Scientist: The target is a UPF0147 family protein from a Candidatus Diapherotrites archaeon.

Target sequence: MPTKKVKDITAVKTDIQAIAELMESVLEDHQVPRNIRGAVDEAKRTIQNAKESMELSKAIYLLDDVSNDINLPAHSRTDLWTIISELEALKEKLG

Starting binder: PSERRLRRFENLLPQLLRQAIESPETSAREFLRAYELVKDDPELRRMAEEYIAEHERIVRAMQ

Predicted complex (target, then binder):
């Protein structure tokens, strides 16, 4: 087994749930455009169903793509950036 | 820092400065959140400190 796959995604499941809760706060913000909320919702489902670090990477790319939208309110952009940073830290943990 | 992380940070900070005029308390809170996320990266921490200093100058000028 490759070393990365020995670090089981199950070990970080609580961390994934905490990140999903952050994503929920973005989904509840009516100032966030519909396409942005769609991307966040897809990213949330992706990490909740993750079996390896690849799914975390997919979620990061989805969120990063939408975080550059100049029409986002500052609070929402900070929320997305926080979520992306947490996912990146989690990937580092899995190693 | 990675290019993507640096780019995200560079997009956020000016927006937070602009927000200081409309809601100084909110922008200060968001600057603190951003700082806590990057303080272990010397380059990003220095950028955050420079923007936080400018934010404080703007808020003080409004008083």
């Amino acid at each position: 087994m490759p070393t990365k796959k020995v670090k089981d995604i199950t070990a970080v499941k609580t961390d994934i749930q905490a990140i999903a809760e952050l994503m929920e706060s973005v989904l509840e913000d009516h100032q966030v455009p519909r396409n942005i909320r769609g991307a966040v919702d897809e990213a949330k489902r992706t990490i909740q169903n993750a079996k390896e670090s690849m799914e975390l990477s997919k979620a990061i790319y989805l969120l990063d793509d939408v975080s550059n939208d100049i029409n986002l309110p500052a609070h929402s952009r900070t929320d997305l950036w926080t979520i992306i940073s947490e996912l990146e830290a989690l990937k580092e943990k899995l190693g | 820092p990675s290019e993507r992380r640096l780019r995200r940070f560079e997009n956020l900070l000016p927006q937070l400065l602009r927000q200081a005029i409309e809601s100084p308390e909110t922008s200060a809170r968001e600057f603190l959140r951003a700082y806590e996320l990057v303080k272990d990266d010397p380059e990003l921490r220095r950028m955050a400190e420079e923007y936080i200093a400018e934010h404080e100058r703007i808020v003080r000028a409004m008083q």

All structures and binding changes here are computed predictions, not observations.

What does Glu10 to Gln do, in the binder's first helix?

Colleague: Glu10 has no known partners, since the starting binder cannot be placed reliably on the target. Predicted affinity is essentially unchanged. The placement remains uncertain, and Glu10 stays.

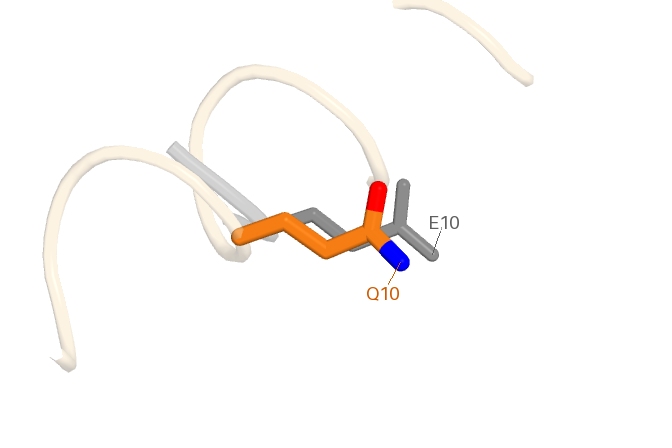
Glu10 to Gln, with the old side chain gray, the new one orange, and no target residue (blue in other close-ups) near enough to draw. Here and below, any dashes link polar atoms that lie close in one sampled model; the text follows the consensus of the predictions, so the two can differ.

Scientist: And Glu30 to Tyr, in the second helix?

Colleague: Glu30's partners are equally unknown. The design ranks lower, still without a dependable binding position, so contacts cannot explain why.

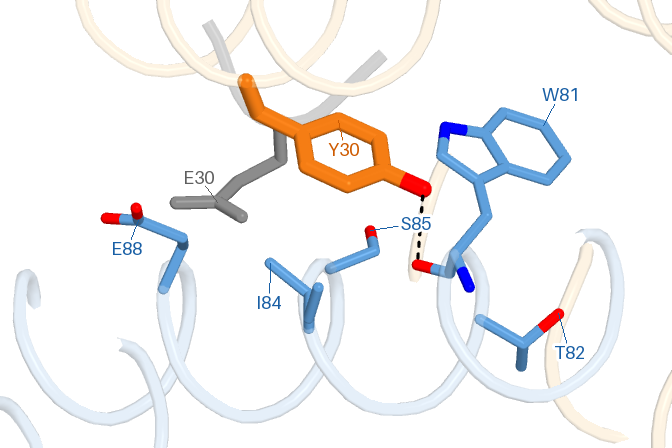
Glu30 to Tyr, with the old binder laid onto the new pose beside target Trp81, Thr82, Ile84, Ser85 and Glu88.

Scientist: What about Pro14 to Asp, in the first helix?

Colleague: Pro14 cannot be assigned contacts either. The edit is predicted to improve binding, and this design becomes the baseline. The binder now has a defined placement, though Asp14 makes no lasting contact with the target. Proline disrupts helical hydrogen bonding, so removing it may steady the helix.

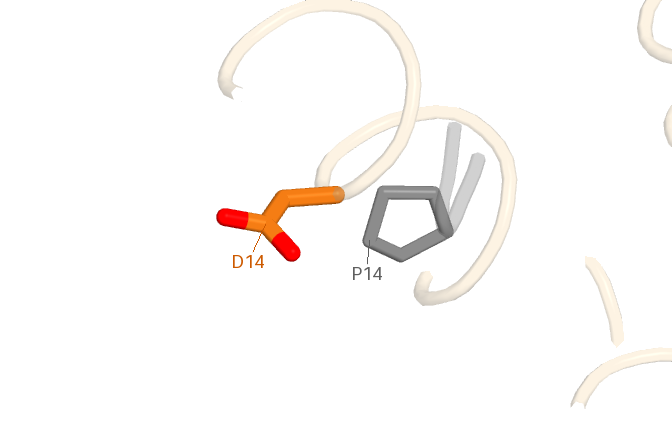
Pro14 to Asp, with no target residue near enough to draw.

Scientist: With Asp14 in place, what does Leu12 to Tyr do?

Colleague: Leu12, in the first helix, rests against the target's Arg77, Thr78 and Trp81. Predicted affinity decreases. The binding position becomes uncertain, perhaps because tyrosine is too bulky for that space.

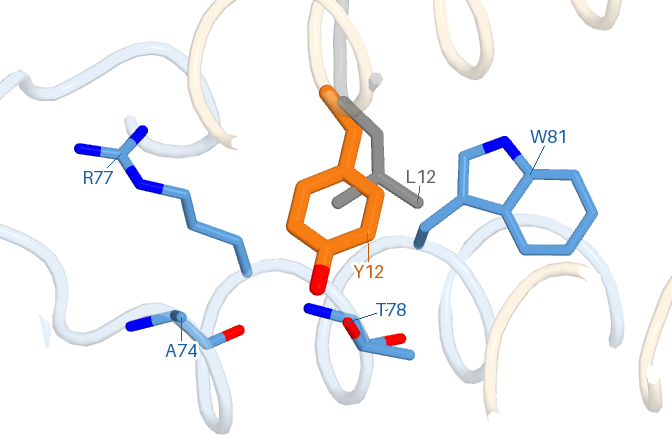
Leu12 to Tyr, laid onto the earlier pose beside target Ala74, Arg77, Thr78 and Trp81.

Scientist: And Leu12 to Val?

Colleague: Replacing the same leucine, this design ranks about level with the baseline, so Leu12 stays. Valine reaches only the target's Trp81. Binder Arg5 gains hydrogen bonds to target Trp81 and Ser85 and packs against the latter, while binder Glu30 loses its hydrogen bond to target Thr78 and binder Leu37 leaves Trp81. These shifts may cancel out.

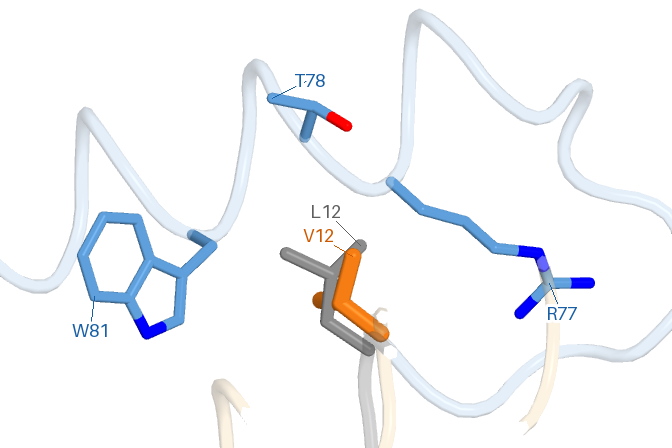
Leu12 to Val, with target Arg77, Thr78 and Trp81.

Scientist: How does Phe9 to Ala fare?

Colleague: Phe9 lies against the target's Trp81 from the first helix. The calculation disfavors the edit, and the placement is no longer reliable. A methyl group probably cannot cover the tryptophan as a ring does.

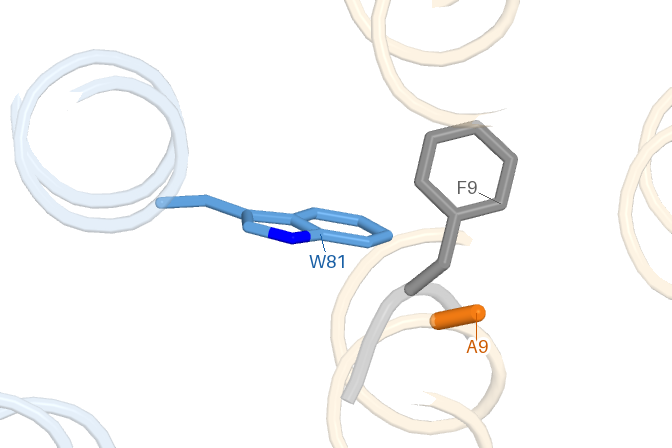
Phe9 to Ala, with target Trp81.

Scientist: What about Arg33 to Ala, in the second helix?

Colleague: Arg33 touches the target's Thr78 and forms a salt bridge with its Asp79. Predicted affinity decreases sharply. No clear binding position survives, suggesting that this charge pairing and packing help anchor the binder.

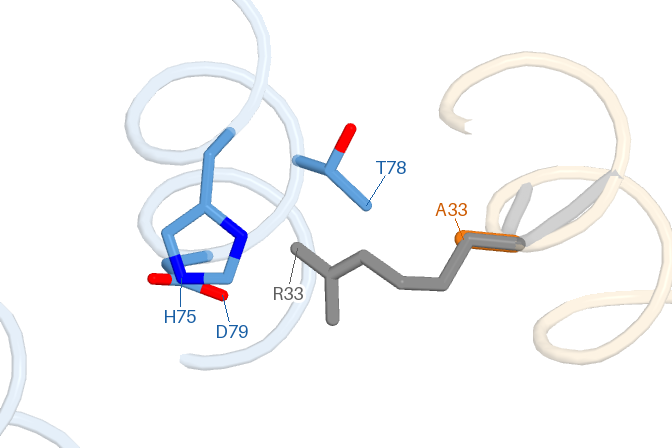
Arg33 to Ala, laid onto the earlier pose beside target His75, Thr78 and Asp79.

Scientist: And Arg33 to Lys?

Colleague: This puts another positive residue in place of the one pairing with target Asp79. It is predicted to weaken binding, though less than alanine, and the placement is again uncertain. Charge may help, but arginine's reach and broad hydrogen-bonding tip seem to matter too.

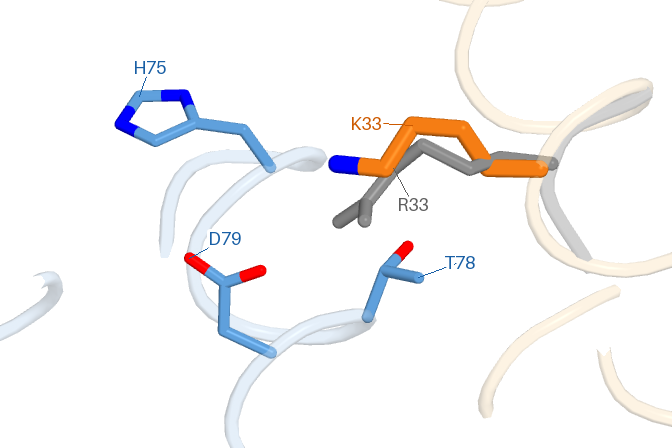
Arg33 to Lys, with target His75, Thr78 and Asp79.

Scientist: What happens with Gln15 to Glu, in the first helix?

Colleague: Gln15 leans on the target's Arg77. The design ranks far lower and cannot be positioned reliably. An acid might seem a natural partner for arginine, but this spot may call for nonpolar packing, where shedding water from a charge is costly.

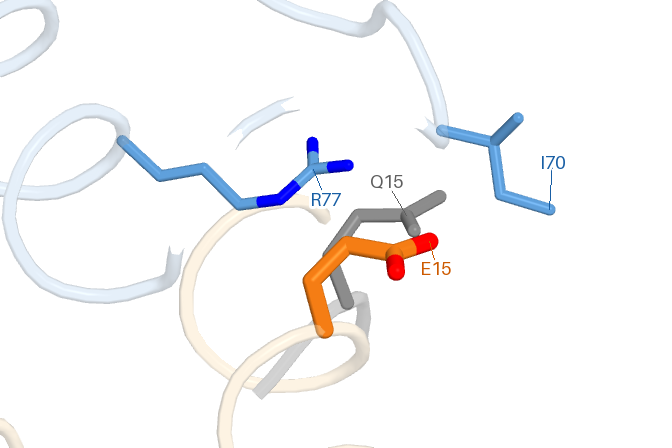
Gln15 to Glu, with target Ile70 and Arg77.

Scientist: And Arg5 to Phe?

Colleague: Arg5, early in the first helix, lies against the target's Trp81. The edit is predicted to impair binding. With no trustworthy placement, the reason is unclear, though a rigid ring may fit less well than a flexible, polar-tipped chain.

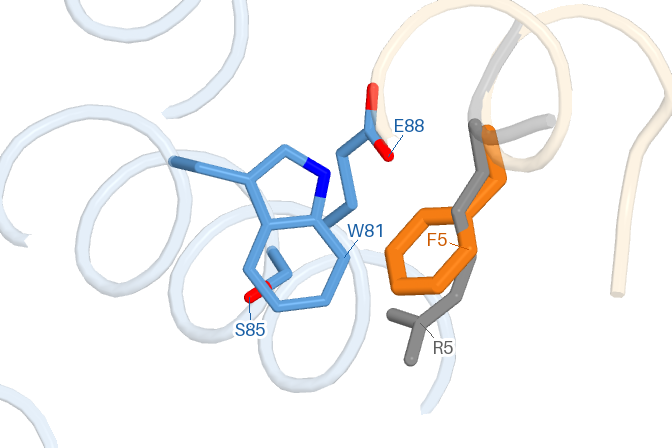
Arg5 to Phe, with target Trp81, Ser85 and Glu88.

Scientist: What does Gln15 to Phe do?

Colleague: This replaces the glutamine beside target Arg77. Predicted affinity increases greatly, making this the baseline, with Asp14 retained. Phe15 contacts both Ala74 and Arg77 on the target. Binder Leu16 draws away from Ala74, and binder Arg5 gains a hydrogen bond to target Ser85. The ring probably supplies a nonpolar face that suits alanine's methyl group and arginine's long side chain.

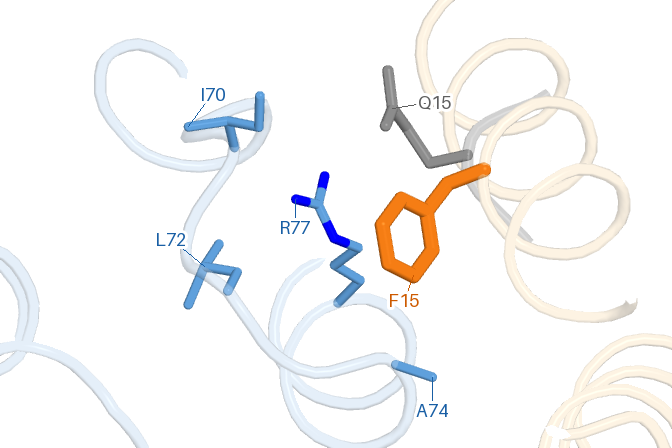
Gln15 to Phe, with target Ile70, Leu72, Ala74 and Arg77.

Scientist: From there, what about Arg5 to Trp?

Colleague: Arg5 now both touches the target's Trp81 and hydrogen-bonds to its Ser85. The calculation strongly disfavors the edit. Yet the new tryptophan keeps both interactions and also packs against Ser85. Binder Arg4 gains a salt bridge to target Asp64 and binder Gln19 reaches target Ala74, while binder Leu44 loses Trp81. These contacts do not readily explain so large a drop.

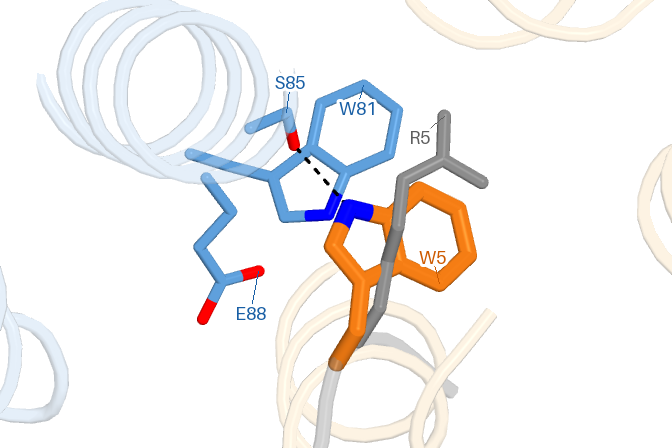
Arg5 to Trp, with target Trp81, Ser85 and Glu88.

Scientist: And Leu16 to Phe, in the first helix?

Colleague: Leu16 only grazes the target's Ala74. Predicted affinity hardly moves, so the baseline stands. Phe16 settles against Ala74, but binder Glu30 loses its hydrogen bond to target Thr78, possibly offsetting the gain.

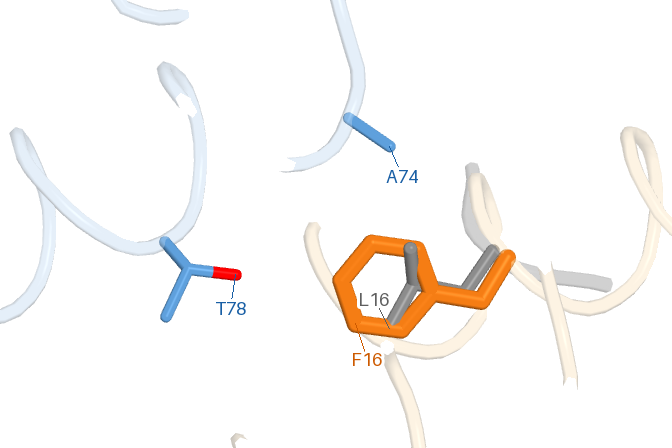
Leu16 to Phe, with target Ala74 and Thr78.

Scientist: How does Arg5 to Ile fare?

Colleague: It replaces the arginine contacting target Trp81 and Ser85, and is predicted to weaken binding greatly. Isoleucine loses both partners and touches target Glu88 instead. Phenylalanine, tryptophan and isoleucine all lack arginine's positive charge and long, flexible reach, which may be what this spot near an acid needs.

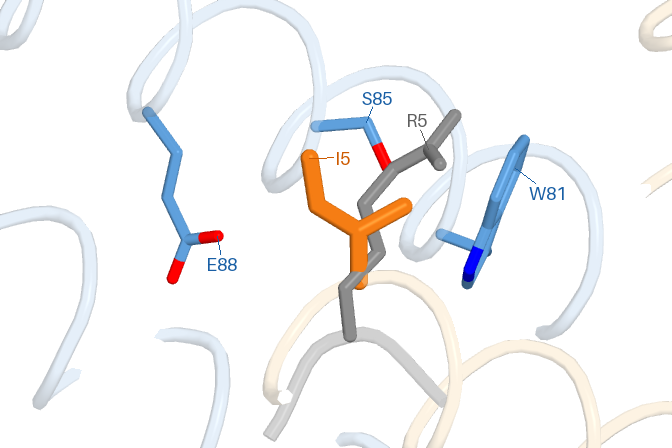
Arg5 to Ile, with target Trp81, Ser85 and Glu88.

Scientist: What about Leu37 to Val, in the second helix?

Colleague: Leu37 sits against the target's Trp81. The design ranks lower. Valine keeps that contact and adds target Thr82, while binder Arg8 and Gln19 reach target Trp81 and Ala74, respectively. The contacts leave the decline unexplained, though valine generally suits helices less well than leucine.

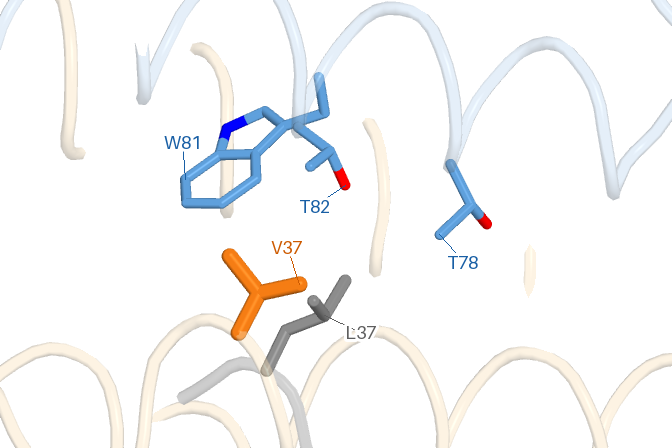
Leu37 to Val, with target Thr78, Trp81 and Thr82.

Scientist: And Phe15 to Trp?

Colleague: Phe15 covers the target's Ala74 and Arg77. Predicted affinity decreases steeply. Tryptophan touches the same residues, so the contacts offer no explanation, but its larger ring may fit awkwardly.

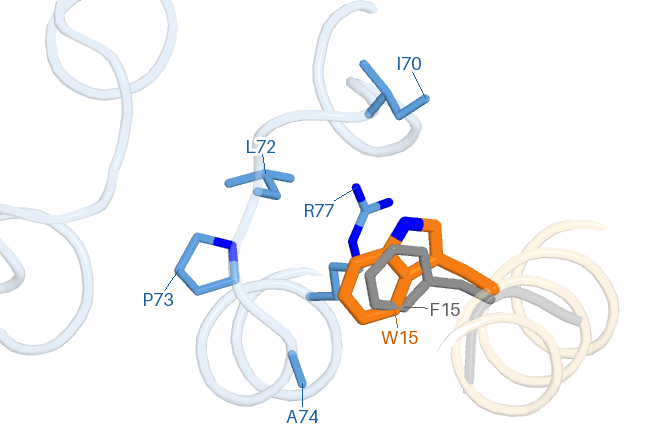
Phe15 to Trp, with target Ile70, Leu72, Pro73, Ala74 and Arg77.

Scientist: Which design comes out best overall?

Colleague: The one carrying Pro14 to Asp and Gln15 to Phe. It ranks far above the start, with a confidently predicted interface.

Final binder: PSERRLRRFENLLDFLLRQAIESPETSAREFLRAYELVKDDPELRRMAEEYIAEHERIVRAMQ

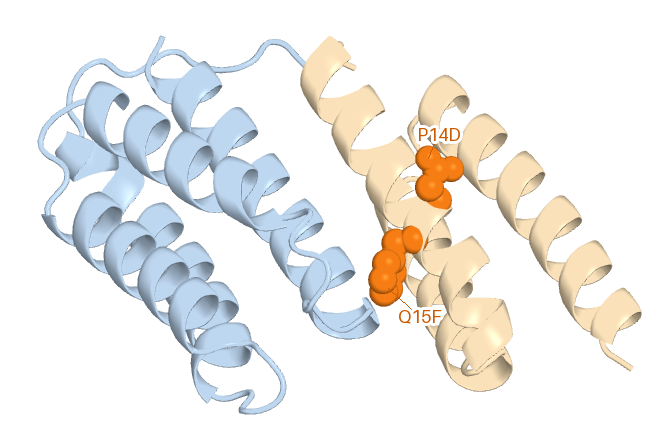
The final complex, with the target pale blue, the binder pale orange, and the changed side chains, Asp14 and Phe15, as orange spheres.

Scientist: So what does this target want from a binder?

Colleague: The predictions favor nonpolar cover for the target's Trp81, supplied by binder Phe9, Leu12, Leu37, Val38 and Leu44. They favor keeping the ring at 9, leucine at 37, and leucine or valine at 12. Target Ala74 and Arg77 are best served by phenylalanine at binder position 15, with aspartate preferred over proline at 14.

Around that core, they favor binder Arg5, reaching target Trp81 and Ser85, and binder Arg33, pairing with target Asp79 and hydrogen-bonding to the backbone of target His75. Binder Arg8, never varied, forms salt bridges with target Asp64 and Glu88, while binder Glu30 meets target Ala74, His75 and Thr78.

The predictions advise against hydrophobic replacements at 5, tyrosine at 12 or 30, glutamate or tryptophan at 15, and alanine or even lysine at 33.